# Reading an antibody interface on YlxQ

The binder covers a patch of helices and loops where basic side chains sit beside hydrophobic ones. The target is the putative ribosomal protein YlxQ from an unclassified Candidatus Izimaplasma, and the binder is an antibody Fv. All structures and binding effects here are computed and would need experiments to confirm them.

Target: MNKKILNLLGLAYRARKVVLGQEFVLKELARTPNTVVFLASDSGDNIKKKINDKTKIYDFTLITQFTAEEISKAMGKENRRLVLVNDKGFNKKFREYLNS

Starting design: VH: QVQLQESGAELMKPGASVKLSCKTSGYPFTFYAIEWLKQRPGHGLEWVGEIIILIRDAKYNEKFKGRATFTADTSSNMAYMQLSSLTTEDSAIYYCAREILSPYRFIDYWGQGTSVTVSS VL: DIVMTQSPSSLSVSAGEKVTLSCKSSQSLFLKQYGINTLAWYQQKPGQAPKLLIYGASFRYSGVPDRFTGSGSGTDFTLTISSVQAEDLAVYYCQNNLNDLKTFGAGTKLELK

Folding the sequences together gives this model.
């Protein structure tokens, strides 16, 4: 299950359906409903609190079981702790994997 | 040995629907997109749309939205395009093609094309 | 929609000549988030489906002879054939893949004298 979720994230990145960077992710959360957000399990407390507060305001699925290394490697990147997926098709599939 | 084999030529009447098939082999079908393209003599290539197989997400050129429908069967590695409400303007060669899902998003293998003729 | 303009519409050359085909887009094809140009070149020989030659504006696809060279960025792109061979008789299309809507140029028909 976790491998399928990370593989799907890699595919979403290659399909150009992800938003990277805290500033851009927070802006996208405000304008796009029902997104999927990956927050690294080993992130600092400040970003964890900031994203958790946004769950009270915006509708999105929050995925927190992966480390920054796992998230980054899935996309062929480094040092990525926060990733938003803004495609309805990919996001439906992420939710299916999470509920299975 | 990537192959995309398309269905045979279709002779149709205006107002009918046609369903074209694309049989794929030699690669892991679910991890790619299938593109559909239209080519009329003198009009070049026109994108009909795409389906990302793993997620069954289809996107359509607005010119065909509402008339074109993409489906896929992963058990048989088949992709399909149905086009409804045919007119003579739909007479063309239709290609299915594989798009590699990389940031460049290019089409690397094409089917041989299916000729569709719409005449009264 | 991004309009792709190819020139010339056709040309006739002798074997061994160098040719340069132009493709211009109505807006930049540079995808900033990924640092790439989203332009591809295809070759379509008579009676055949198109074949990929160049992706990312300048990268040759596997098996494409090194006489084919893609260059350019942003809005202006070229395909150069350093020494035309008889087998290069075809129509050449450029394709934009910046947005979800893919658009093609009208093509350049290459003929041999």
């Amino acid at each position: 299950m976790n491998k399928k979720i990370l593989n799907l994230l890699g595919l979403a990145y290659r399909a150009r359906k992800v938003v990277l960077g805290q500033e851009f992710v927070l802006k996208e959360l405000a304008r796009t409903p029902n997104t999927v957000v990956f927050l690294a399990s080993d992130s600092g407390d400040n970003i964890k609190k900031k994203i958790n507060d946004k769950t009270k305001i915006y509708d999105f699925t929050l995925i927190t079981q992966f480390t920054a290394e796992e998230i980054s490697k899935a996309m062929g990147k480094e040092n990525r702790r926060l990733v938003l997926v803004n495609d309805k098709g990919f996001n439906k599939k992420f939710r299916e994997y999470l509920n299975s | 040995q990537v192959q995309l084999q398309e269905s045979g030529a279709e002779l149709m009447k205006p107002g009918a629907s046609v369903k074209l098939s694309c049989k794929t082999s030699g690669y892991p079908f679910t991890f790619y997109a299938i593109e559909w393209l239209k080519q009329r003599p003198g009009h070049g290539l026109e994108w009909v749309g795409e389906i990302i197989i793993l997620i069954r997400d289809a996107k359509y050129n607005e010119k065909f939205k509402g008339r074109a429908t993409f489906t896929a069967d992963t058990s048989s590695n088949m992709a399909y395009m149905q086009l409804s409400s045919l007119t003579t303007e739909d007479s063309a060669i239709y290609y299915c093609a594989r798009e590699i899902l990389s940031p460049y998003r290019f089409i690397d293998y094409w089917g041989q094309g299916t000729s569709v003729t719409v005449s009264s | 929609d991004i309009v792709m303009t190819q020139s010339p519409s056709s040309l006739s050359v002798s074997a061994g000549e160098k040719v340069t085909l132009s493709c211009k887009s109505s807006q930049s094809l540079f995808l900033k988030q990924y640092g790439i140009n989203t332009l591809a070149w295809y070759q379509q020989k008579p009676g055949q489906a198109p074949k990929l030659l160049i992706y990312g504006a300048s990268f040759r696809y596997s098996g494409v002879p090194d006489r084919f060279t893609g260059s350019g960025s942003g809005t202006d792109f070229t395909l150069t054939i350093s020494s035309v061979q008889a087998e290069d008789l075809a129509v050449y299309y450029c394709q934009n893949n910046l947005n979800d809507l893919k658009t093609f140029g009208a093509g350049t028909k290459l003929e041999l004298k």

Numbering runs sequentially along each chain. Each variant is compared with the working design, the best so far.

## Heavy-chain serine 102 to isoleucine and proline 103 to alanine; light-chain asparagine 99 to aspartate

What follows from remodelling both CDR3 loops?

Prediction: Computed binding drops sharply, and no reliable pose emerges. Pro103 had made a backbone hydrogen bond to target Arg16; its ring may help shape that loop.

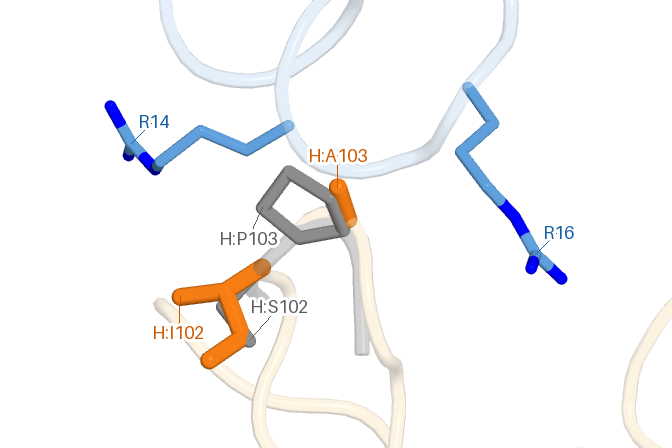
Heavy-chain Ile102 and Ala103 near target Arg14 and Arg16, with old side chains gray, new ones orange and target residues blue. These views use one predicted model apiece and draw its polar contacts as dashes; the discussion ignores those that don't recur across predictions.

## Heavy-chain isoleucine 55 to phenylalanine; light-chain tyrosine 34 to tryptophan

How do larger side chains fare in CDR-H2 and CDR-L1?

Prediction: The variant scores far below the working design, with uncertain placement. Ile55 had rested against target Gly89, Phe90 and Lys93, and Tyr34 against target Tyr13 and Arg16. Either site may lack room.

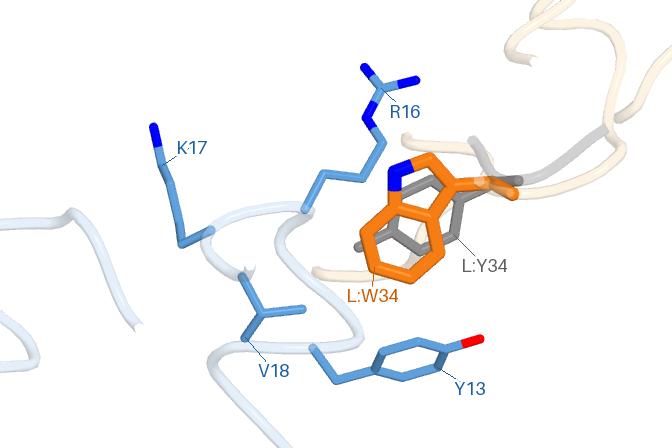
Light-chain tyrosine 34 to tryptophan, near target Tyr13 and Arg16.

## Heavy-chain aspartate 57 to leucine; light-chain aspartate 100 to tyrosine

What does removing these acids do?

Prediction: Predicted affinity decreases, and the pose is unresolved. Losing the salt bridge from Asp100 to target Lys17 may outweigh relieving repulsion between Asp57 and target Asp87.

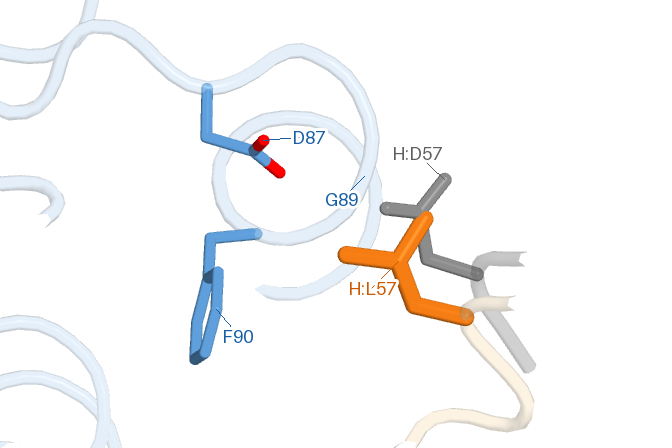
Heavy-chain aspartate 57 to leucine, near target Asp87 and Gly89.

## Heavy-chain leucine 54 to glycine and isoleucine 55 to leucine

How does CDR-H2 respond to reshaping?

Prediction: The predicted effect is strongly negative, with no dependable pose. Glycine removes the side chain that met target Leu11, while leucine shifts the branching beside target Phe90. Both could loosen hydrophobic packing.

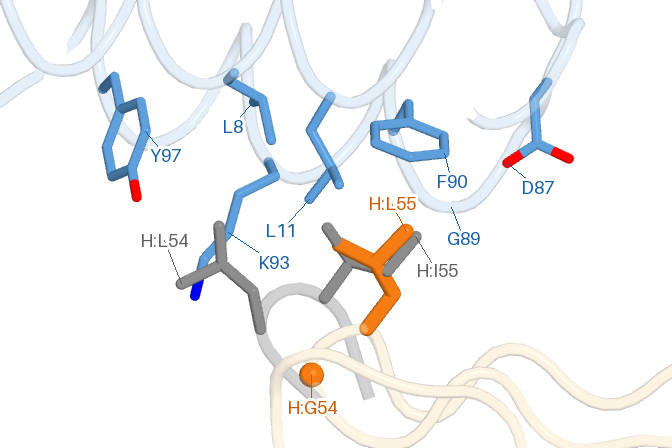
Heavy-chain Gly54 and Leu55 near target Leu11 and Phe90.

## Heavy-chain leucine 101 to phenylalanine; light-chain asparagine 99 to arginine

What do a ring and a positive charge bring?

Prediction: Computed binding is essentially unchanged, so neither mutation is kept. Phe101 lies against target Arg14, giving up leucine's backbone bond to it and contact with target Leu11. New backbone bonds from heavy-chain Tyr104 and light-chain Leu98 to target Arg16 may compensate. Arg99 makes no lasting contact.

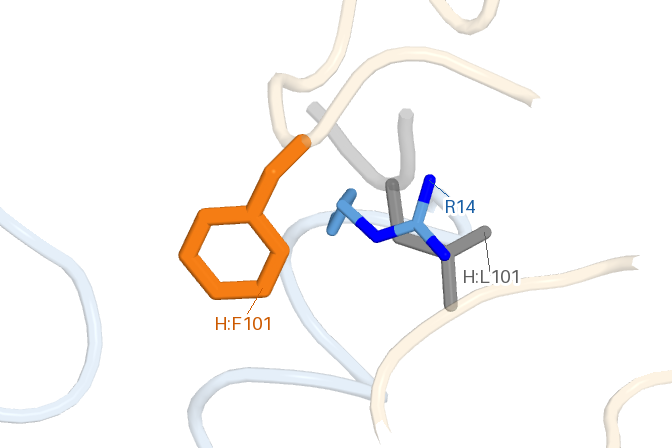
Heavy-chain leucine 101 to phenylalanine beside target Arg14, with the old binder overlaid on the new pose.

## Heavy-chain serine 102 to glycine and proline 103 to serine; light-chain asparagine 97 to serine

How do smaller CDR3 residues behave?

Prediction: The variant underperforms badly in silico and cannot be placed reliably. Pro103 and Asn97 both had backbone bonds to target Arg16, which floppier loops might struggle to hold.

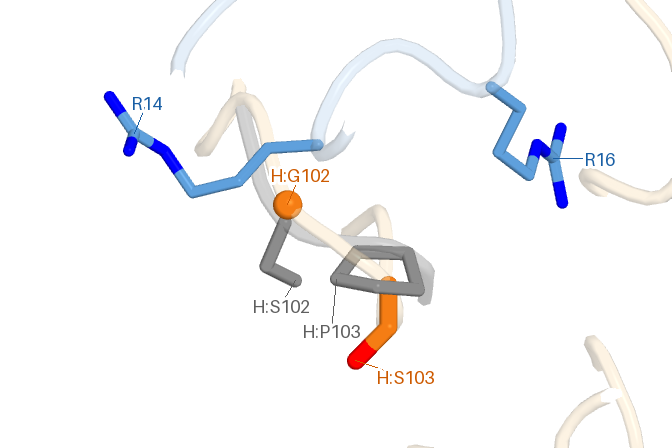
Heavy-chain Gly102 and Ser103 near target Arg14 and Arg16, overlaid on the earlier pose.

## Heavy-chain leucine 54 to tyrosine and leucine 101 to valine; light-chain aspartate 100 to glutamate

What comes of resizing these side chains?

Prediction: Computed binding goes down, leaving the pose in doubt. Both leucines had touched target Leu11, and glutamate lengthens the acid that paired with target Lys17. Any of these could disturb the fit.

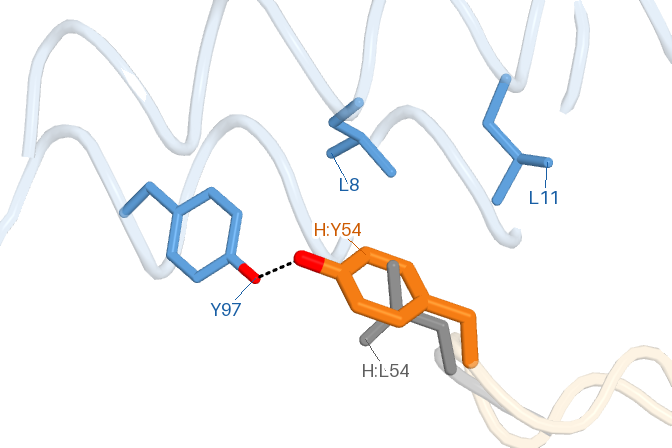
Heavy-chain leucine 54 to tyrosine, near target Leu8, Leu11 and Tyr97.

## Heavy-chain leucine 101 to asparagine; light-chain asparagine 37 to glutamate

How do an amide in CDR-H3 and an acid in CDR-L1 fare?

Prediction: Predicted affinity increases, and both mutations join the working design. Asn101 leaves target Leu11 but hydrogen-bonds to and lies against target Arg14, a natural partner for an amide. Heavy-chain Tyr104 and light-chain Asn97 gain bonds to target Arg16, while heavy-chain Arg105 loses its bond to target Ala15. Glu37 makes no stable contact, though it might complement the basic patch from afar.

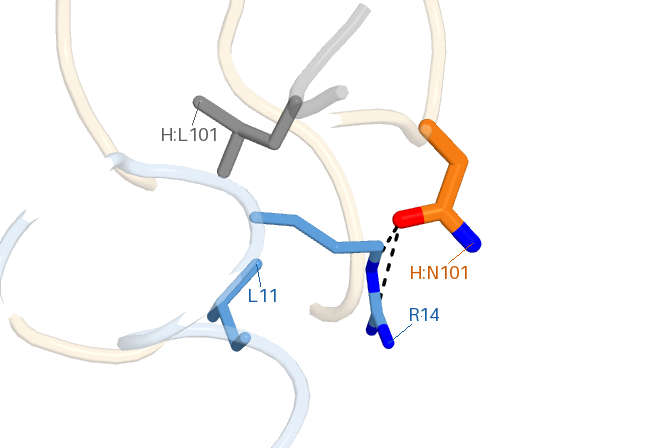
Heavy-chain leucine 101 to asparagine, near target Leu11 and Arg14.

## Heavy-chain isoleucine 52 to tryptophan; light-chain glutamine 33 to methionine and tyrosine 34 to phenylalanine

What does extra hydrophobic surface do?

Prediction: The variant scores above the working design and replaces it. Trp52 meets target Leu11 and Ala15, whereas isoleucine met target Phe90. Met33 trades a bond to the target's Val18 backbone for contact with its Leu20 and Phe24. Phe34 loses the bond to target Tyr13 but stays against it and Arg16. Together, the nonpolar contacts seem to outweigh the lost bonds.

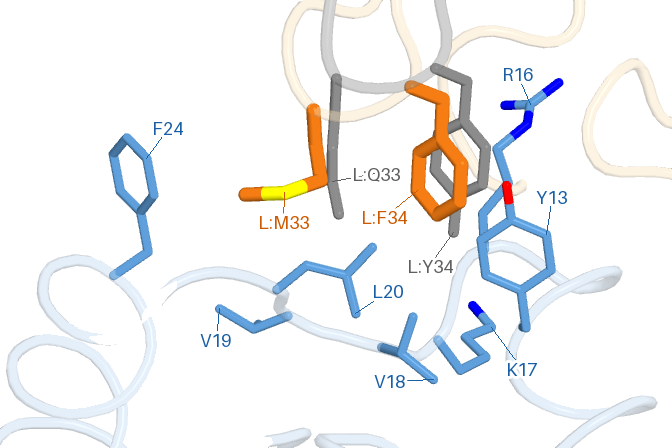
Light-chain Met33 and Phe34 near target Tyr13, Arg16, Leu20 and Phe24.

## Heavy-chain glutamate 99 to asparagine; light-chain lysine 32 to alanine

What happens when opposite charges are removed together?

Prediction: The predicted effect is negative. Neither position holds a target contact before or after, and light-chain Phe34 even gains one with target Val18, so contacts do not explain the decline.

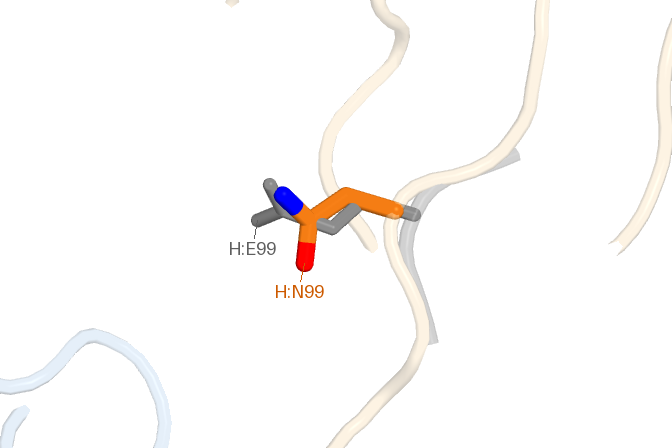
Heavy-chain glutamate 99 to asparagine, with no target residue close enough to draw.

## Heavy-chain alanine 33 to isoleucine, leucine 54 to valine and asparagine 101 to glutamate

How does a change in each heavy-chain CDR play out?

Prediction: Predicted affinity decreases steeply, with no trustworthy pose. Glutamate might seem suited to target Arg14, but its extra length could spoil asparagine's fit. Valine also shortens the side chain facing target Leu11; Ala33 had no persistent contact.

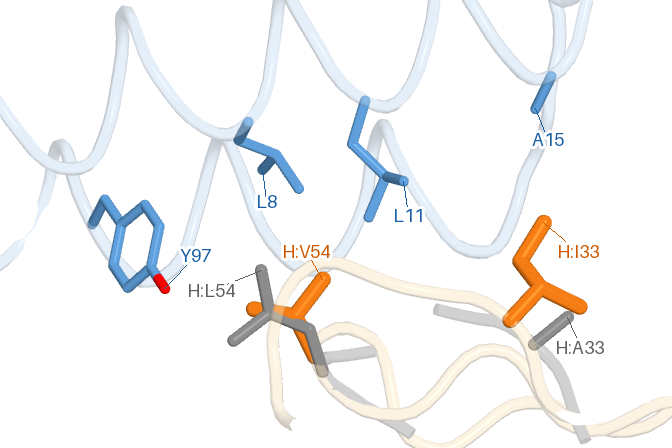
Heavy-chain Ile33 and Val54 near target Leu11 and Ala15.

## Heavy-chain phenylalanine 31 to tyrosine and leucine 54 to valine

What do an added hydroxyl and a shorter side chain yield?

Prediction: The variant underperforms in silico. Tyr31 only grazes target Asn7 and Leu11, much as phenylalanine grazed Leu11. Val54 still reaches Leu11, perhaps less snugly, but the contacts offer no clear cause.

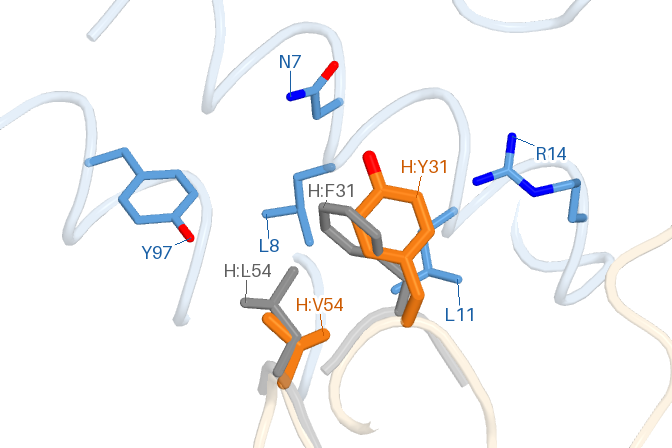
Heavy-chain Tyr31 and Val54 near target Asn7 and Leu11.

## Heavy-chain isoleucine 34 to methionine, leucine 54 to valine and arginine 105 to leucine

How does this nonpolar combination fare?

Prediction: Computed binding goes down sharply, and placement becomes uncertain. Arg105 had lain against target Ala15 and Arg16, a fit that may matter despite the like charges nearby. Val54 or Met34, at a position without steady contact, could also be responsible.

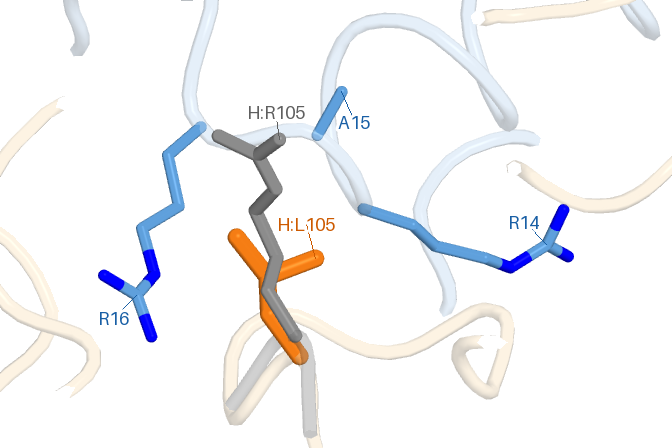
Heavy-chain arginine 105 to leucine, near target Arg14, Ala15 and Arg16.

## Heavy-chain aspartate 57 to glycine and proline 103 to aspartate; light-chain phenylalanine 34 to leucine

What follows from relocating an acid and removing rings?

Prediction: The predicted effect is strongly negative, and the pose shifts. Asp103 keeps the backbone bond to target Arg16 but loses proline's contact with target Tyr13 and Arg14. Leu34 merely brushes Arg16, Gly57 leaves target Gly89, and heavy-chain Asn101 releases Arg14. Charge complementarity apparently cannot offset the lost packing.

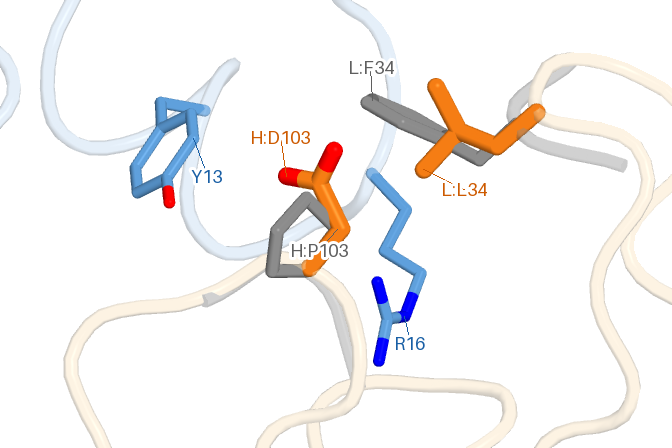
Heavy-chain Asp103 and light-chain Leu34 near target Tyr13 and Arg16, with the old binder overlaid on the new pose.

## Heavy-chain serine 102 to glutamine and proline 103 to threonine

How does CDR-H3 take these neutral, polar residues?

Prediction: The variant outperforms the working design in silico, and both mutations are kept. Thr103 retains proline's contacts and backbone bond while also nestling against target Arg16. Its branched side chain may fill space that alanine, serine and aspartate could not, though those variants carried other mutations. Gln102, like serine, only skims target Arg14, and heavy-chain Arg105 regains its bond to the target's Ala15 backbone.

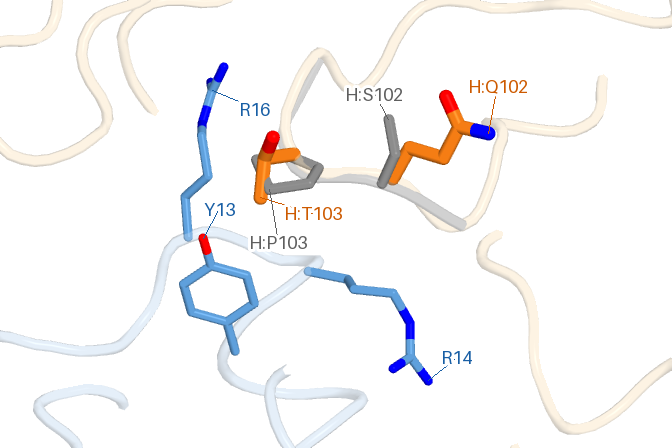
Heavy-chain Gln102 and Thr103 near target Tyr13, Arg14 and Arg16.

## Heavy-chain leucine 54 to valine and asparagine 101 to glutamate

What does this pair do with Ala33 left in place?

Prediction: It scores far below the working design, without a settled pose. Val54 remained against target Leu11 when paired with Tyr31, so suspicion falls on Glu101 beside target Arg14, although it is never tested alone.

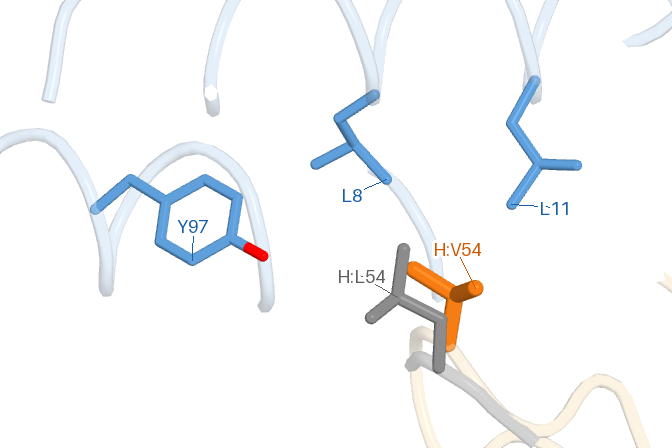
Heavy-chain leucine 54 to valine near target Leu11, overlaid on the earlier pose.

## The final design and what the predictions favor

The best design carries heavy-chain Trp52, Asn101, Gln102 and Thr103 with light-chain Met33, Phe34 and Glu37. Its predicted binding is far above the start's, with a confidently modelled interface.

Final design: VH: QVQLQESGAELMKPGASVKLSCKTSGYPFTFYAIEWLKQRPGHGLEWVGEIWILIRDAKYNEKFKGRATFTADTSSNMAYMQLSSLTTEDSAIYYCAREINQTYRFIDYWGQGTSVTVSS VL: DIVMTQSPSSLSVSAGEKVTLSCKSSQSLFLKMFGIETLAWYQQKPGQAPKLLIYGASFRYSGVPDRFTGSGSGTDFTLTISSVQAEDLAVYYCQNNLNDLKTFGAGTKLELK

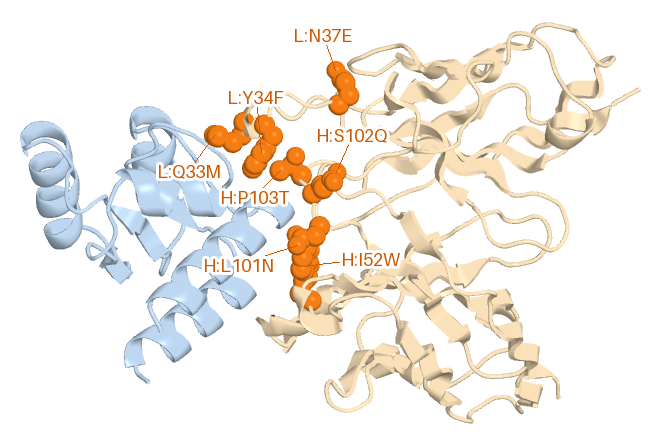
The final complex, with the target pale blue, the binder pale orange and changed side chains as orange spheres.

Around the target's Tyr13 to Arg16 stretch, the predictions favor neutral polar residues at heavy-chain 101 and 103, arginine at heavy-chain 105, phenylalanine at light-chain 34 and hydrogen bonding from light-chain Asn97.

On the flanks they favor hydrophobic side chains: heavy-chain Trp52 and Leu54 against target Leu11, heavy-chain Ile55 against target Phe90, and light-chain Met33 against target Val19, Leu20 and Phe24. Salt bridges remain from heavy-chain Lys59 to target Asp87 and from light-chain Asp100 to target Lys17.

They disfavor variants with acids at heavy-chain 101 or 103, alanine or serine at heavy-chain 103, or replacements for heavy-chain Leu54, Ile55 or light-chain Asp100. Because mutations always come in groups, each single-position preference remains an inference.